How does a binder hold a surface where a strongly acidic loop, carrying two tyrosines, meets strands that offer backbone hydrogen bonds and hydrophobic side chains? That is the problem posed by this site on the nucleic acid binding OB-fold protein (tRNA/helicase-type) from Methanohalobium.

The target sequence, possibly one domain of the protein: MAFSLALISYSLFSIDDESGYVVGNVTAVNEKGDKFAVTIEDAEGYYEDEIGNQAGFGVENFTIVETEIVMGKKLKVTYTEIDGKVSAIRIEKYGN

The starting nanobody: QVQLVESGGGLVQPGGSLRLSCAASGFTISTYRMGWYRQAPGKQRELVARFLRGGRIKYADSVKGRFTISGDNAKNTVYLQMNSLKPEDTAVYYCNARSPDPRNLYLIKVYWGQGTQVTVSS

In silico complex, binder last:
């Protein structure tokens, strides 16, 4: 319990250059649905100079998923990176 | 064998200057996004300075105008020139290298140095 809360707290409250957000349309979802990619339209953090390129994310047990992850949908993905693994913290619909 | 080795830390009075070096081996610094981070006791690690694409540079607001990141590709070394040092700059300074994995977009290759202590005190 304490270990899980500490991990969640660290991931949820650690916003720096290893964390940020990406806005973009979904271009890939893996078969299990636990990894996806977007084409970057806007970003903060590591991806802020990657407009037009792709960013990939893992969906974890701690990920707050507020909308479906389906091909072509525009999402805002708040993410964290820990030891090279990029994980979504929150996935929400972007725009209307 | 990827390795980052920082040097140049030390004790300095307020208003002083230090130049940190980060010697890289096992990869070419021009192919990675290189940066400097710092961690003061009891605080989270924070960005100090990072190269961006196209020769641009991002600095933390707290160091802007006082610190300069630079690189020497021939020596495979990144530097941090720190001027007008303040007690709040006291921290362990880390060199960092990042590169996305093109086959696994949810993974980034991340390397850290061991860190070098900078202490700014009267």
């Amino acid at each position: 319990m304490a270990f899980s809360l500490a991990l969640i707290s660290y991931s949820l409250f650690s916003i720096d250059d290893e964390s940020g957000y990406v806005v973009g349309n979904v271009t890939a979802v893996n078969e299990k649905g636990d990894k996806f990619a977007v084409t970057i339209e806007d970003a903060e953090g590591y991806y802020e100079d990657e407009i037009g390129n792709q960013a990939g994310f893992g969906v974890e047990n701690f990920t707050i998923v507020e909308t479906e992850i389906v091909m072509g949908k525009k999402l805002k993905v708040t993410y964290t990176e820990i030891d090279g693994k990029v994980s979504a913290i929150r996935i929400e619909k972007y725009g209307n | 064998q990827v390795q980052l080795v920082e040097s140049g830390g030390g004790l300095v009075q307020p208003g002083g200057s230090l130049r940190l070096s980060c010697a890289a081996s096992g990869f070419t610094i021009s192919t990675y996004r290189m940066g400097w981070y710092r961690q003061a006791p009891g605080k989270q690690r924070e960005l100090v300075a990072r190269f961006l694409r196209g020769g641009r540079i991002k600095y933390a607001d707290s160091v802007k105008g006082r610190f300069t990141i630079s690189g020497d590709n021939a020596k495979n070394t990144v530097y941090l020139q720190m001027n007008s040092l303040k007690p709040e700059d006291t921290a362990v300074y880390y060199c960092n290298a990042r590169s996305p994995d093109p086959r696994n977009l949810y993974l980034i290759k991340v390397y850290w140095g061991q860190g070098t202590q900078v202490t700014v005190s009267s």

Residues are numbered sequentially along each chain, not by an antibody scheme. Every structure and outcome here is computed rather than measured, with binding predicted from how a model scores the interface. Each variant is made from the best design so far and compared with it, and only improvements are kept.

## Leucine at 100

What happens if P100L replaces a proline in the binder's CDR3? Predicted affinity falls. The proline only grazes target Tyr46, yet with leucine the model finds no reliable pose. So little contact cannot explain the loss; perhaps proline's rigid ring helps shape the loop.

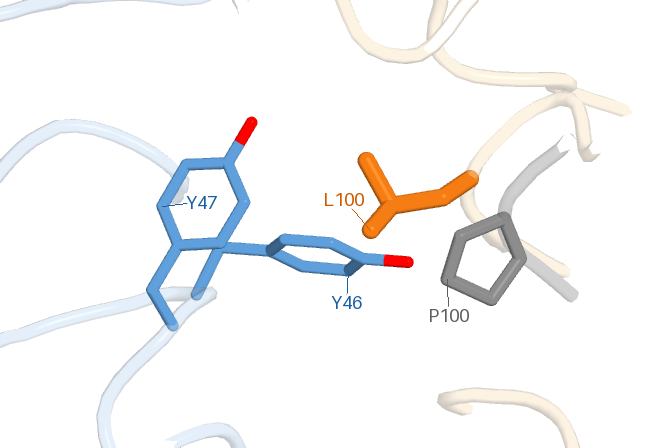
P100L beside target Tyr46 and Tyr47, with the old side chain gray, the new one orange and target residues blue. These views use one predicted model apiece and draw its polar contacts as dashes; the text goes by what most predictions agree on, which may be fewer bonds.

## Tyrosine at 107

How does an aromatic ring fare in CDR3, through L107Y? It is predicted to improve binding and is carried forward. Leucine rests against target Lys85, whereas tyrosine covers Gly84 too, and neighbouring binder Tyr106 gains contact with target Phe36 and Gly56. A flat ring plausibly suits the backbone that glycine leaves exposed.

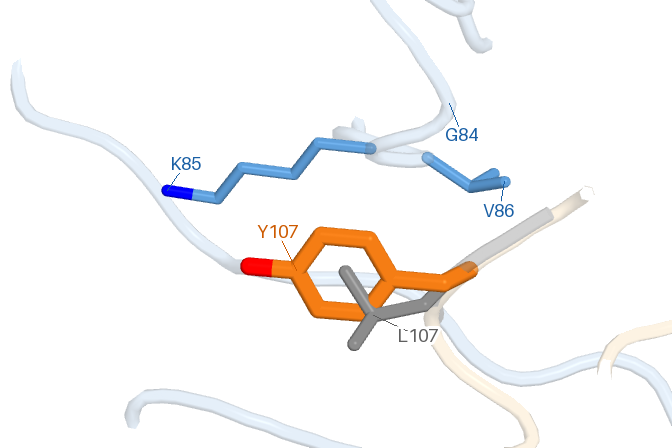
L107Y with target Gly84, Lys85 and Val86.

## Aspartate at 107

What of a negative charge here, Y107D? The variant is inferior by the score. Aspartate gives up the ring's packing and scarcely reaches target Lys85, despite their opposite charges. The pose shifts, and although some contacts form, binder Arg98 loses its salt bridge to target Glu81. Covering this surface seems to matter more than matching its charge.

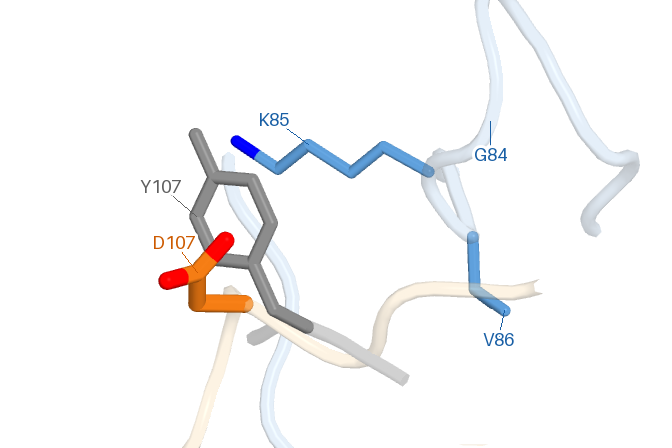
Y107D with target Gly84, Lys85 and Val86.

## Methionine at 106

How does a flexible chain compare with a ring in Y106M? Predicted affinity is lower. Methionine keeps the backbone hydrogen bond to target Val86 and trades target Phe36 for Gly58, while binder Tyr107 loses target Gly84. The stiffer tyrosine may seat this stretch of CDR3 better.

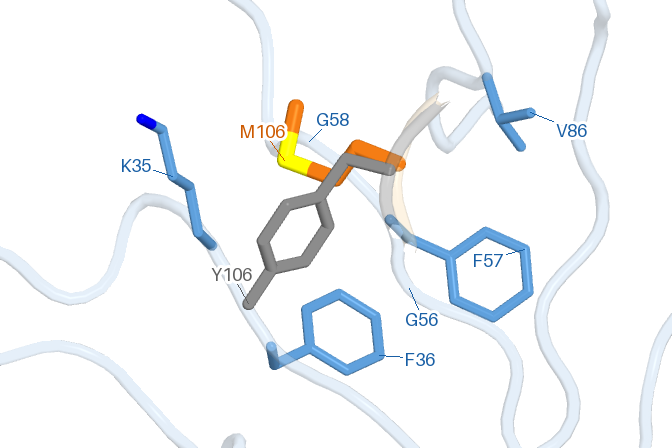
Y106M among target Lys35, Phe36, Gly56, Phe57, Gly58 and Val86.

## Tyrosine at 33

What follows when R33Y removes a charge from CDR1? Predicted affinity is about the same. Arginine lies against target Tyr46, hydrogen-bonds to its backbone and forms a salt bridge with target Glu50. Tyrosine instead packs against target Tyr46 and Glu48. CDR2 contacts rearrange, and a new salt bridge from binder Arg56 to target Glu44 may help compensate.

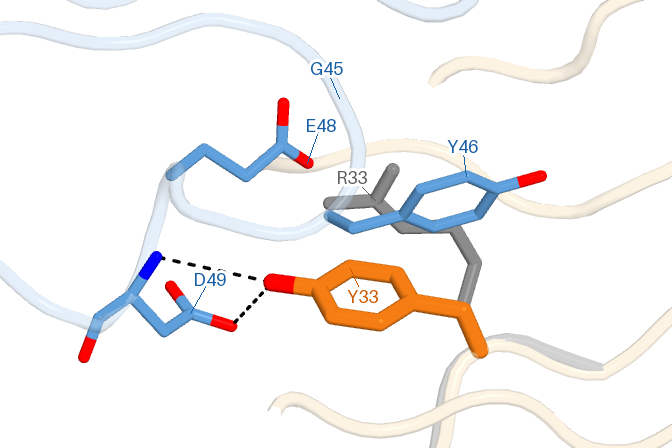
R33Y near target Tyr46, Glu48 and Asp49, with the old binder laid onto the new pose.

## Tryptophan at 33

And a larger ring, R33W? This is predicted to be tolerated, without gain. Tryptophan also meets target Tyr46 and Glu48. Binder Arg53 loses its polar links to target Asp49 and Glu50, while binder Pro100 settles against target Tyr47 and Glu50. Added packing appears to balance the lost bonds.

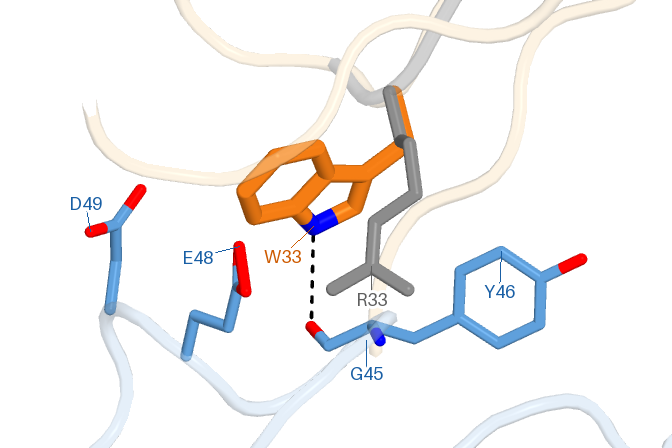
R33W near target Tyr46, Glu48 and Asp49, with the old binder laid onto the new pose.

## Arginine at 52

What does an extra positive charge in CDR2, L52R, do? It leaves predicted affinity essentially unchanged. Leucine touches target Asp49, and arginine forms salt bridges with both that residue and target Glu48. Such pairs may only repay the cost of drawing their charges out of water.

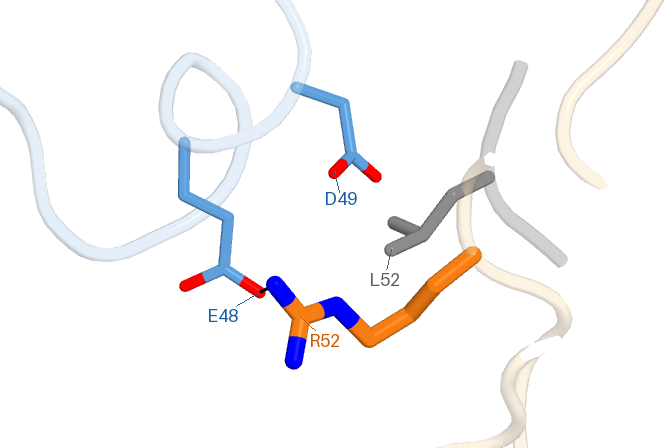
L52R with target Glu48 and Asp49.

## Isoleucine at 110

Does one more carbon in CDR3, V110I, matter? The score hardly moves. Valine brushes target Glu81 and Gly84, while isoleucine packs against target Asp83 and Gly84. Binder Arg33 and Arg53 exchange partners in the acidic loop, so contacts are redistributed without evident benefit.

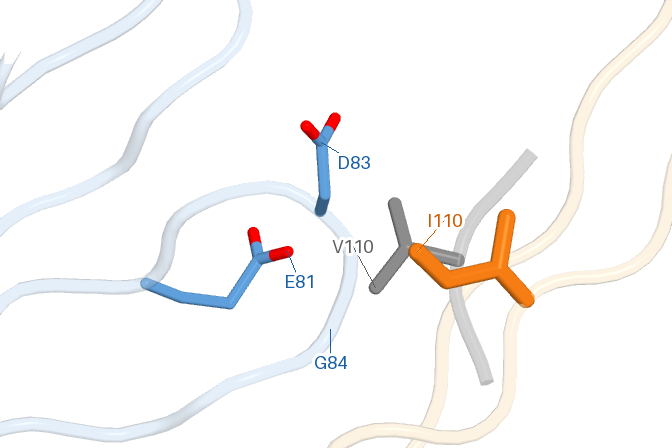
V110I with target Glu81, Asp83 and Gly84.

## Tryptophan at 106

How is a bigger aromatic received in Y106W? It is predicted to impair binding. Tryptophan keeps target Lys35, Phe57 and the backbone bond to Val86, but loses tyrosine's contacts with Phe36 and Gly56. The larger ring apparently fits these strands less closely.

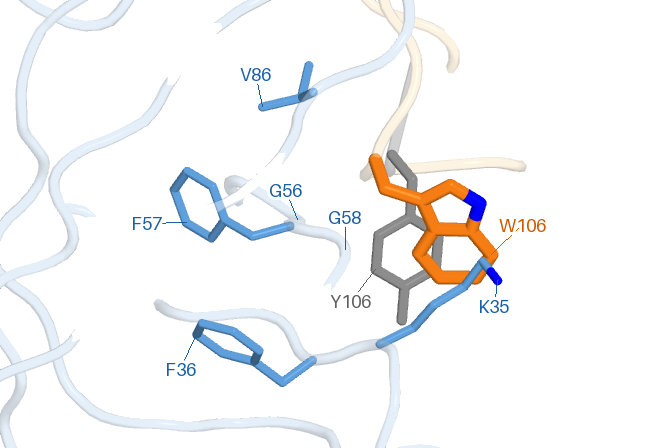
Y106W among target Lys35, Phe36, Gly56, Phe57 and Val86.

## Asparagine at 50

What if R50N puts a short, neutral side chain into CDR2? Predicted affinity falls steeply. Arginine forms salt bridges with target Glu18 and Glu48 and a hydrogen bond to the backbone of target Gly45. With asparagine, the binder cannot be placed with confidence, probably because both reach and charge are gone.

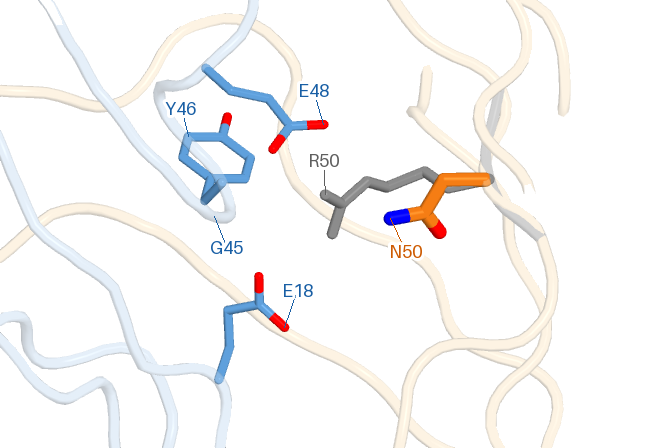
R50N near target Glu18, Gly45, Tyr46 and Glu48, with the variant laid onto the earlier design's pose.

## Arginine at 108

How does a positive charge fare in CDR3, with I108R? It is predicted to be severely damaging. Isoleucine nestles against target Tyr46 and Val86, its backbone bonded to that of target Gly84. Arginine yields no dependable pose, suggesting that this hydrophobic spot cannot house a long, charged chain.

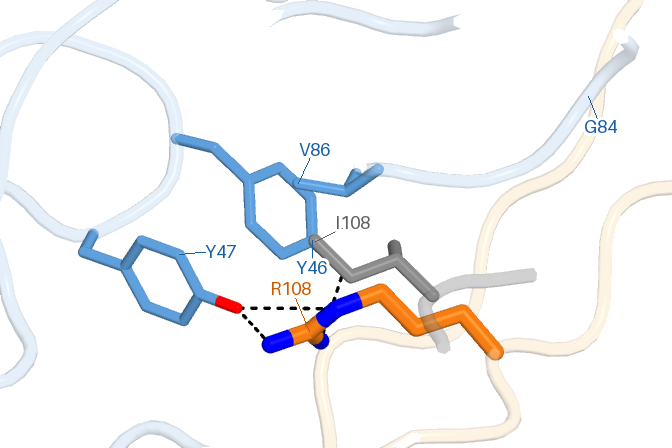
I108R with target Tyr46, Tyr47, Gly84 and Val86.

## Isoleucine at 33

What does a branched hydrocarbon do in R33I? Predicted affinity drops. Isoleucine still touches target Tyr46, but loses arginine's hydrogen bond and its salt bridge to target Glu50. Unlike the two aromatics, it does not reach target Glu48, which may be why the loss goes uncompensated.

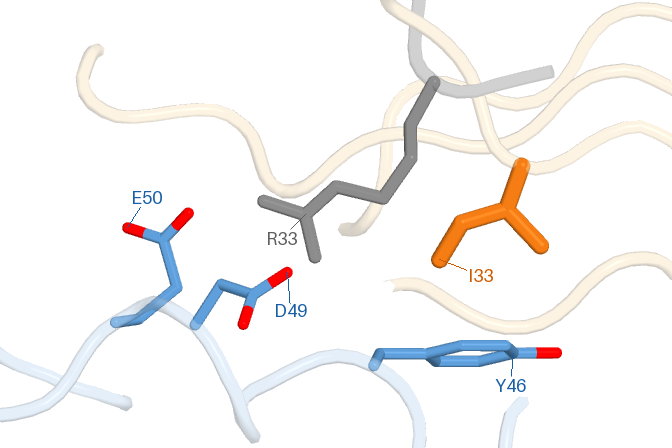
R33I with target Tyr46, Asp49 and Glu50.

## Valine at 108

Does trimming one carbon, I108V, matter? The variant is far inferior by the score. Isoleucine's contacts with target Tyr46, Gly84 and Val86 give way to an uncertain pose. Since valine is also hydrophobic and branched, the likely shortfall is reach.

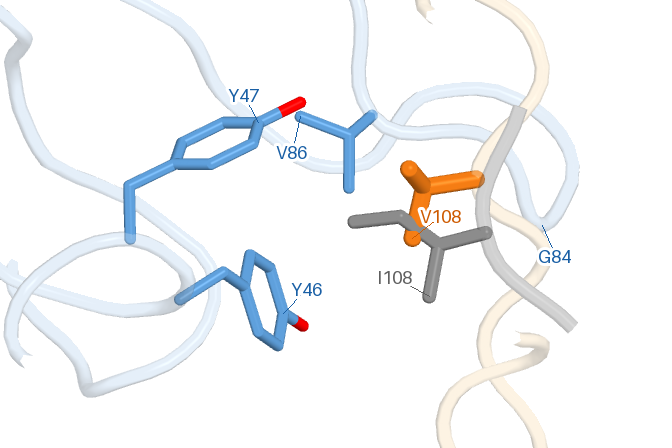
I108V with target Tyr46, Tyr47, Gly84 and Val86.

## Tyrosine at 98

What comes of exchanging a CDR3 charge for a ring, R98Y? Predicted affinity rises, and the change joins L107Y in the best design so far. Arginine contacts target Glu18 and Tyr46 and pairs with Glu81; tyrosine keeps only Tyr46. Elsewhere, binder Arg33 leaves target Tyr46, while CDR2 gains contacts, including a salt bridge from binder Lys58 to target Glu44. The benefit may come from ring-against-ring packing or from this wider adjustment.

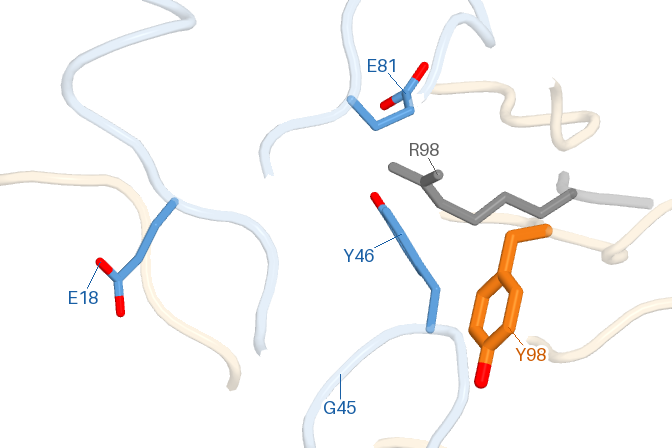
R98Y with target Glu18, Gly45, Tyr46 and Glu81.

## Phenylalanine at 108

How does a larger hydrophobe perform in I108F? Predicted affinity is much lower. Like isoleucine in this design, phenylalanine touches target Tyr46, Tyr47 and Val86 and keeps the backbone bond to Gly84. The contacts do not explain the drop, though crowding is possible.

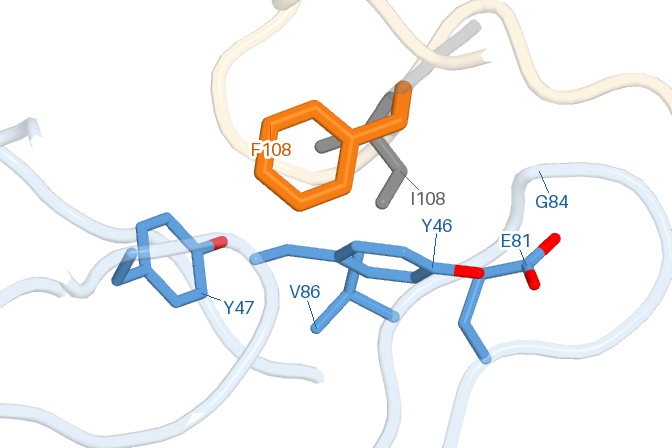
I108F with target Tyr46, Tyr47, Glu81, Gly84 and Val86.

## Leucine at 108

And the isomer, I108L? It is predicted to be tolerated, with no clear advantage, so isoleucine stays. Leucine preserves the same contacts, and binder Tyr98 adds a hydrogen bond to the backbone of target Tyr46. Size and aliphatic character seem to count for more than where the chain branches.

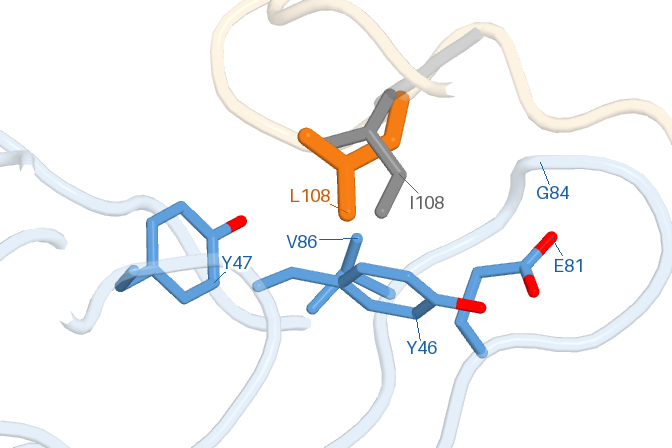
I108L with target Tyr46, Tyr47, Glu81, Gly84 and Val86.

## Valine at 106

What does a compact side chain bring in Y106V? The change is predicted to be damaging. Valine retains tyrosine's partners and adds target Lys85, so local contacts give no explanation, although binder Arg53 loses its salt bridge to target Glu50. Taken with methionine and tryptophan, this suggests a preference for tyrosine's particular shape.

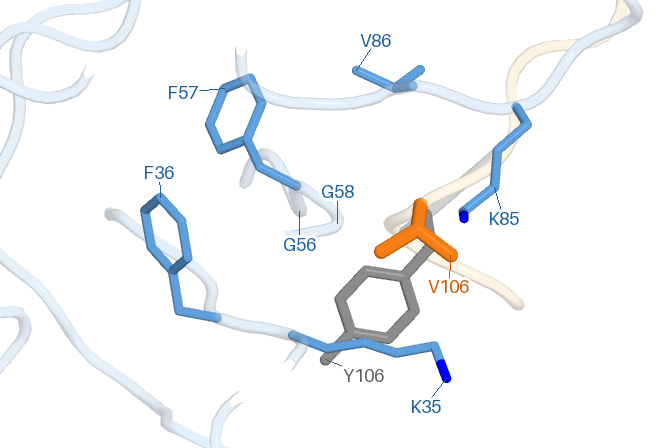
Y106V among target Lys35, Gly56, Phe57, Lys85 and Val86.

## Lysine at 50

What happens when R50K swaps one positive residue for another? The change is predicted to be advantageous and is kept. Arginine at this stage makes only a salt bridge to target Glu48. Lysine keeps it, packs against that glutamate and hydrogen-bonds to the backbone of target Gly45, though binder Arg56 loses its pairing with target Asp49. Given the asparagine result, charge seems important here, and lysine may deliver it with a closer fit.

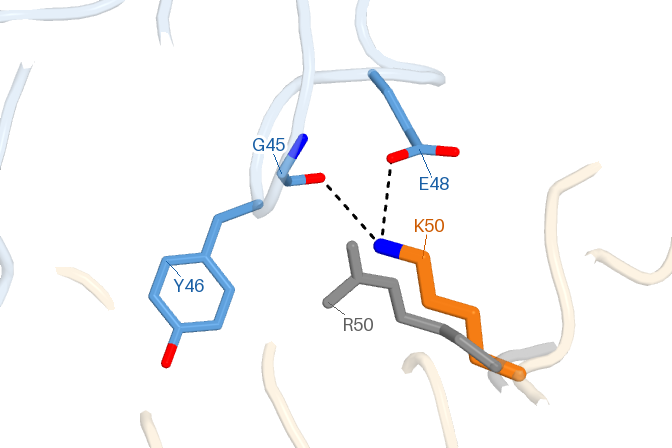
R50K with target Gly45, Tyr46 and Glu48.

## Asparagine at 110

How does a polar side chain fare in V110N? Predicted affinity holds about level, so valine remains. Both residues lie against target Tyr46 and Glu81, and asparagine adds hydrogen bonds to each. These may merely replace bonds it would otherwise make with water.

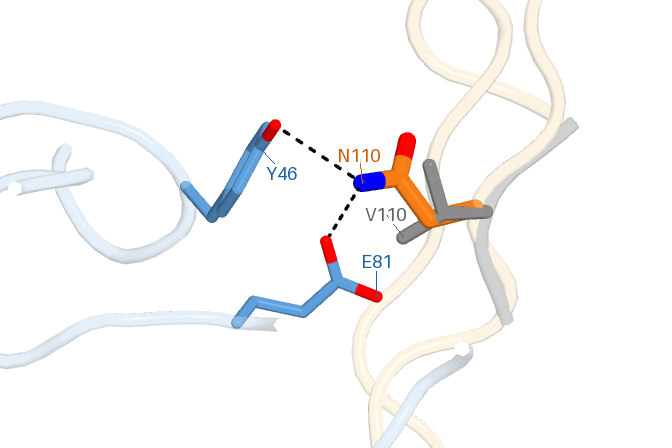
V110N with target Tyr46 and Glu81.

## What this target wants

The best design overall carries L107Y, R98Y and R50K. Its predicted affinity is far higher than that of the start, and its interface is modelled with confidence.

Its sequence: QVQLVESGGGLVQPGGSLRLSCAASGFTISTYRMGWYRQAPGKQRELVAKFLRGGRIKYADSVKGRFTISGDNAKNTVYLQMNSLKPEDTAVYYCNAYSPDPRNLYYIKVYWGQGTQVTVSS

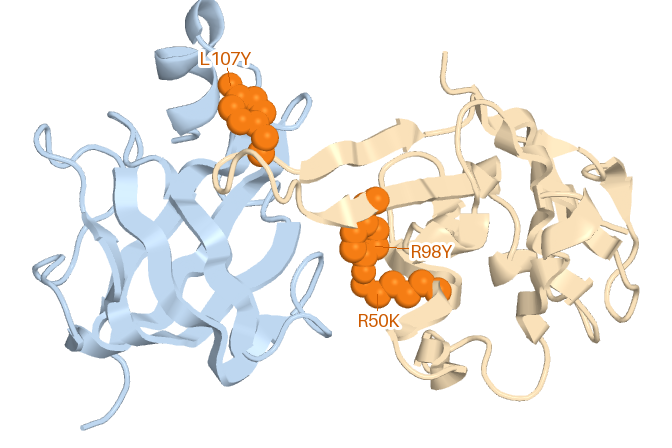
The whole final complex, with the target pale blue, the binder pale orange and the side chains changed by R50K, R98Y and L107Y as orange spheres.

So what do the predictions favor? Along the target's strands, they favor a CDR3 that pairs backbone to backbone: binder Leu105, Tyr106 and Ile108 with target Gly56, Val86 and Gly84, respectively. Tyrosine is the best residue tried at binder positions 106 and 107, and at 98, against target Tyr46. Binder position 108 calls for isoleucine or leucine, with valine, phenylalanine and arginine all heavily penalized, and binder Pro100 is better kept than turned to leucine.

Facing the acidic loop, they favor a positive charge at binder position 50, preferably lysine, in an interface where binder Arg33, Arg53 and Lys58 also form salt bridges. Binder position 33 accepts tyrosine or tryptophan but fares worse with isoleucine, while extra polar bonds at 52 and 110 bring no predicted gain. The predictions thus favor well-placed charge beside closely fitted packing, and argue against adding charge or bulk simply because a partner lies nearby.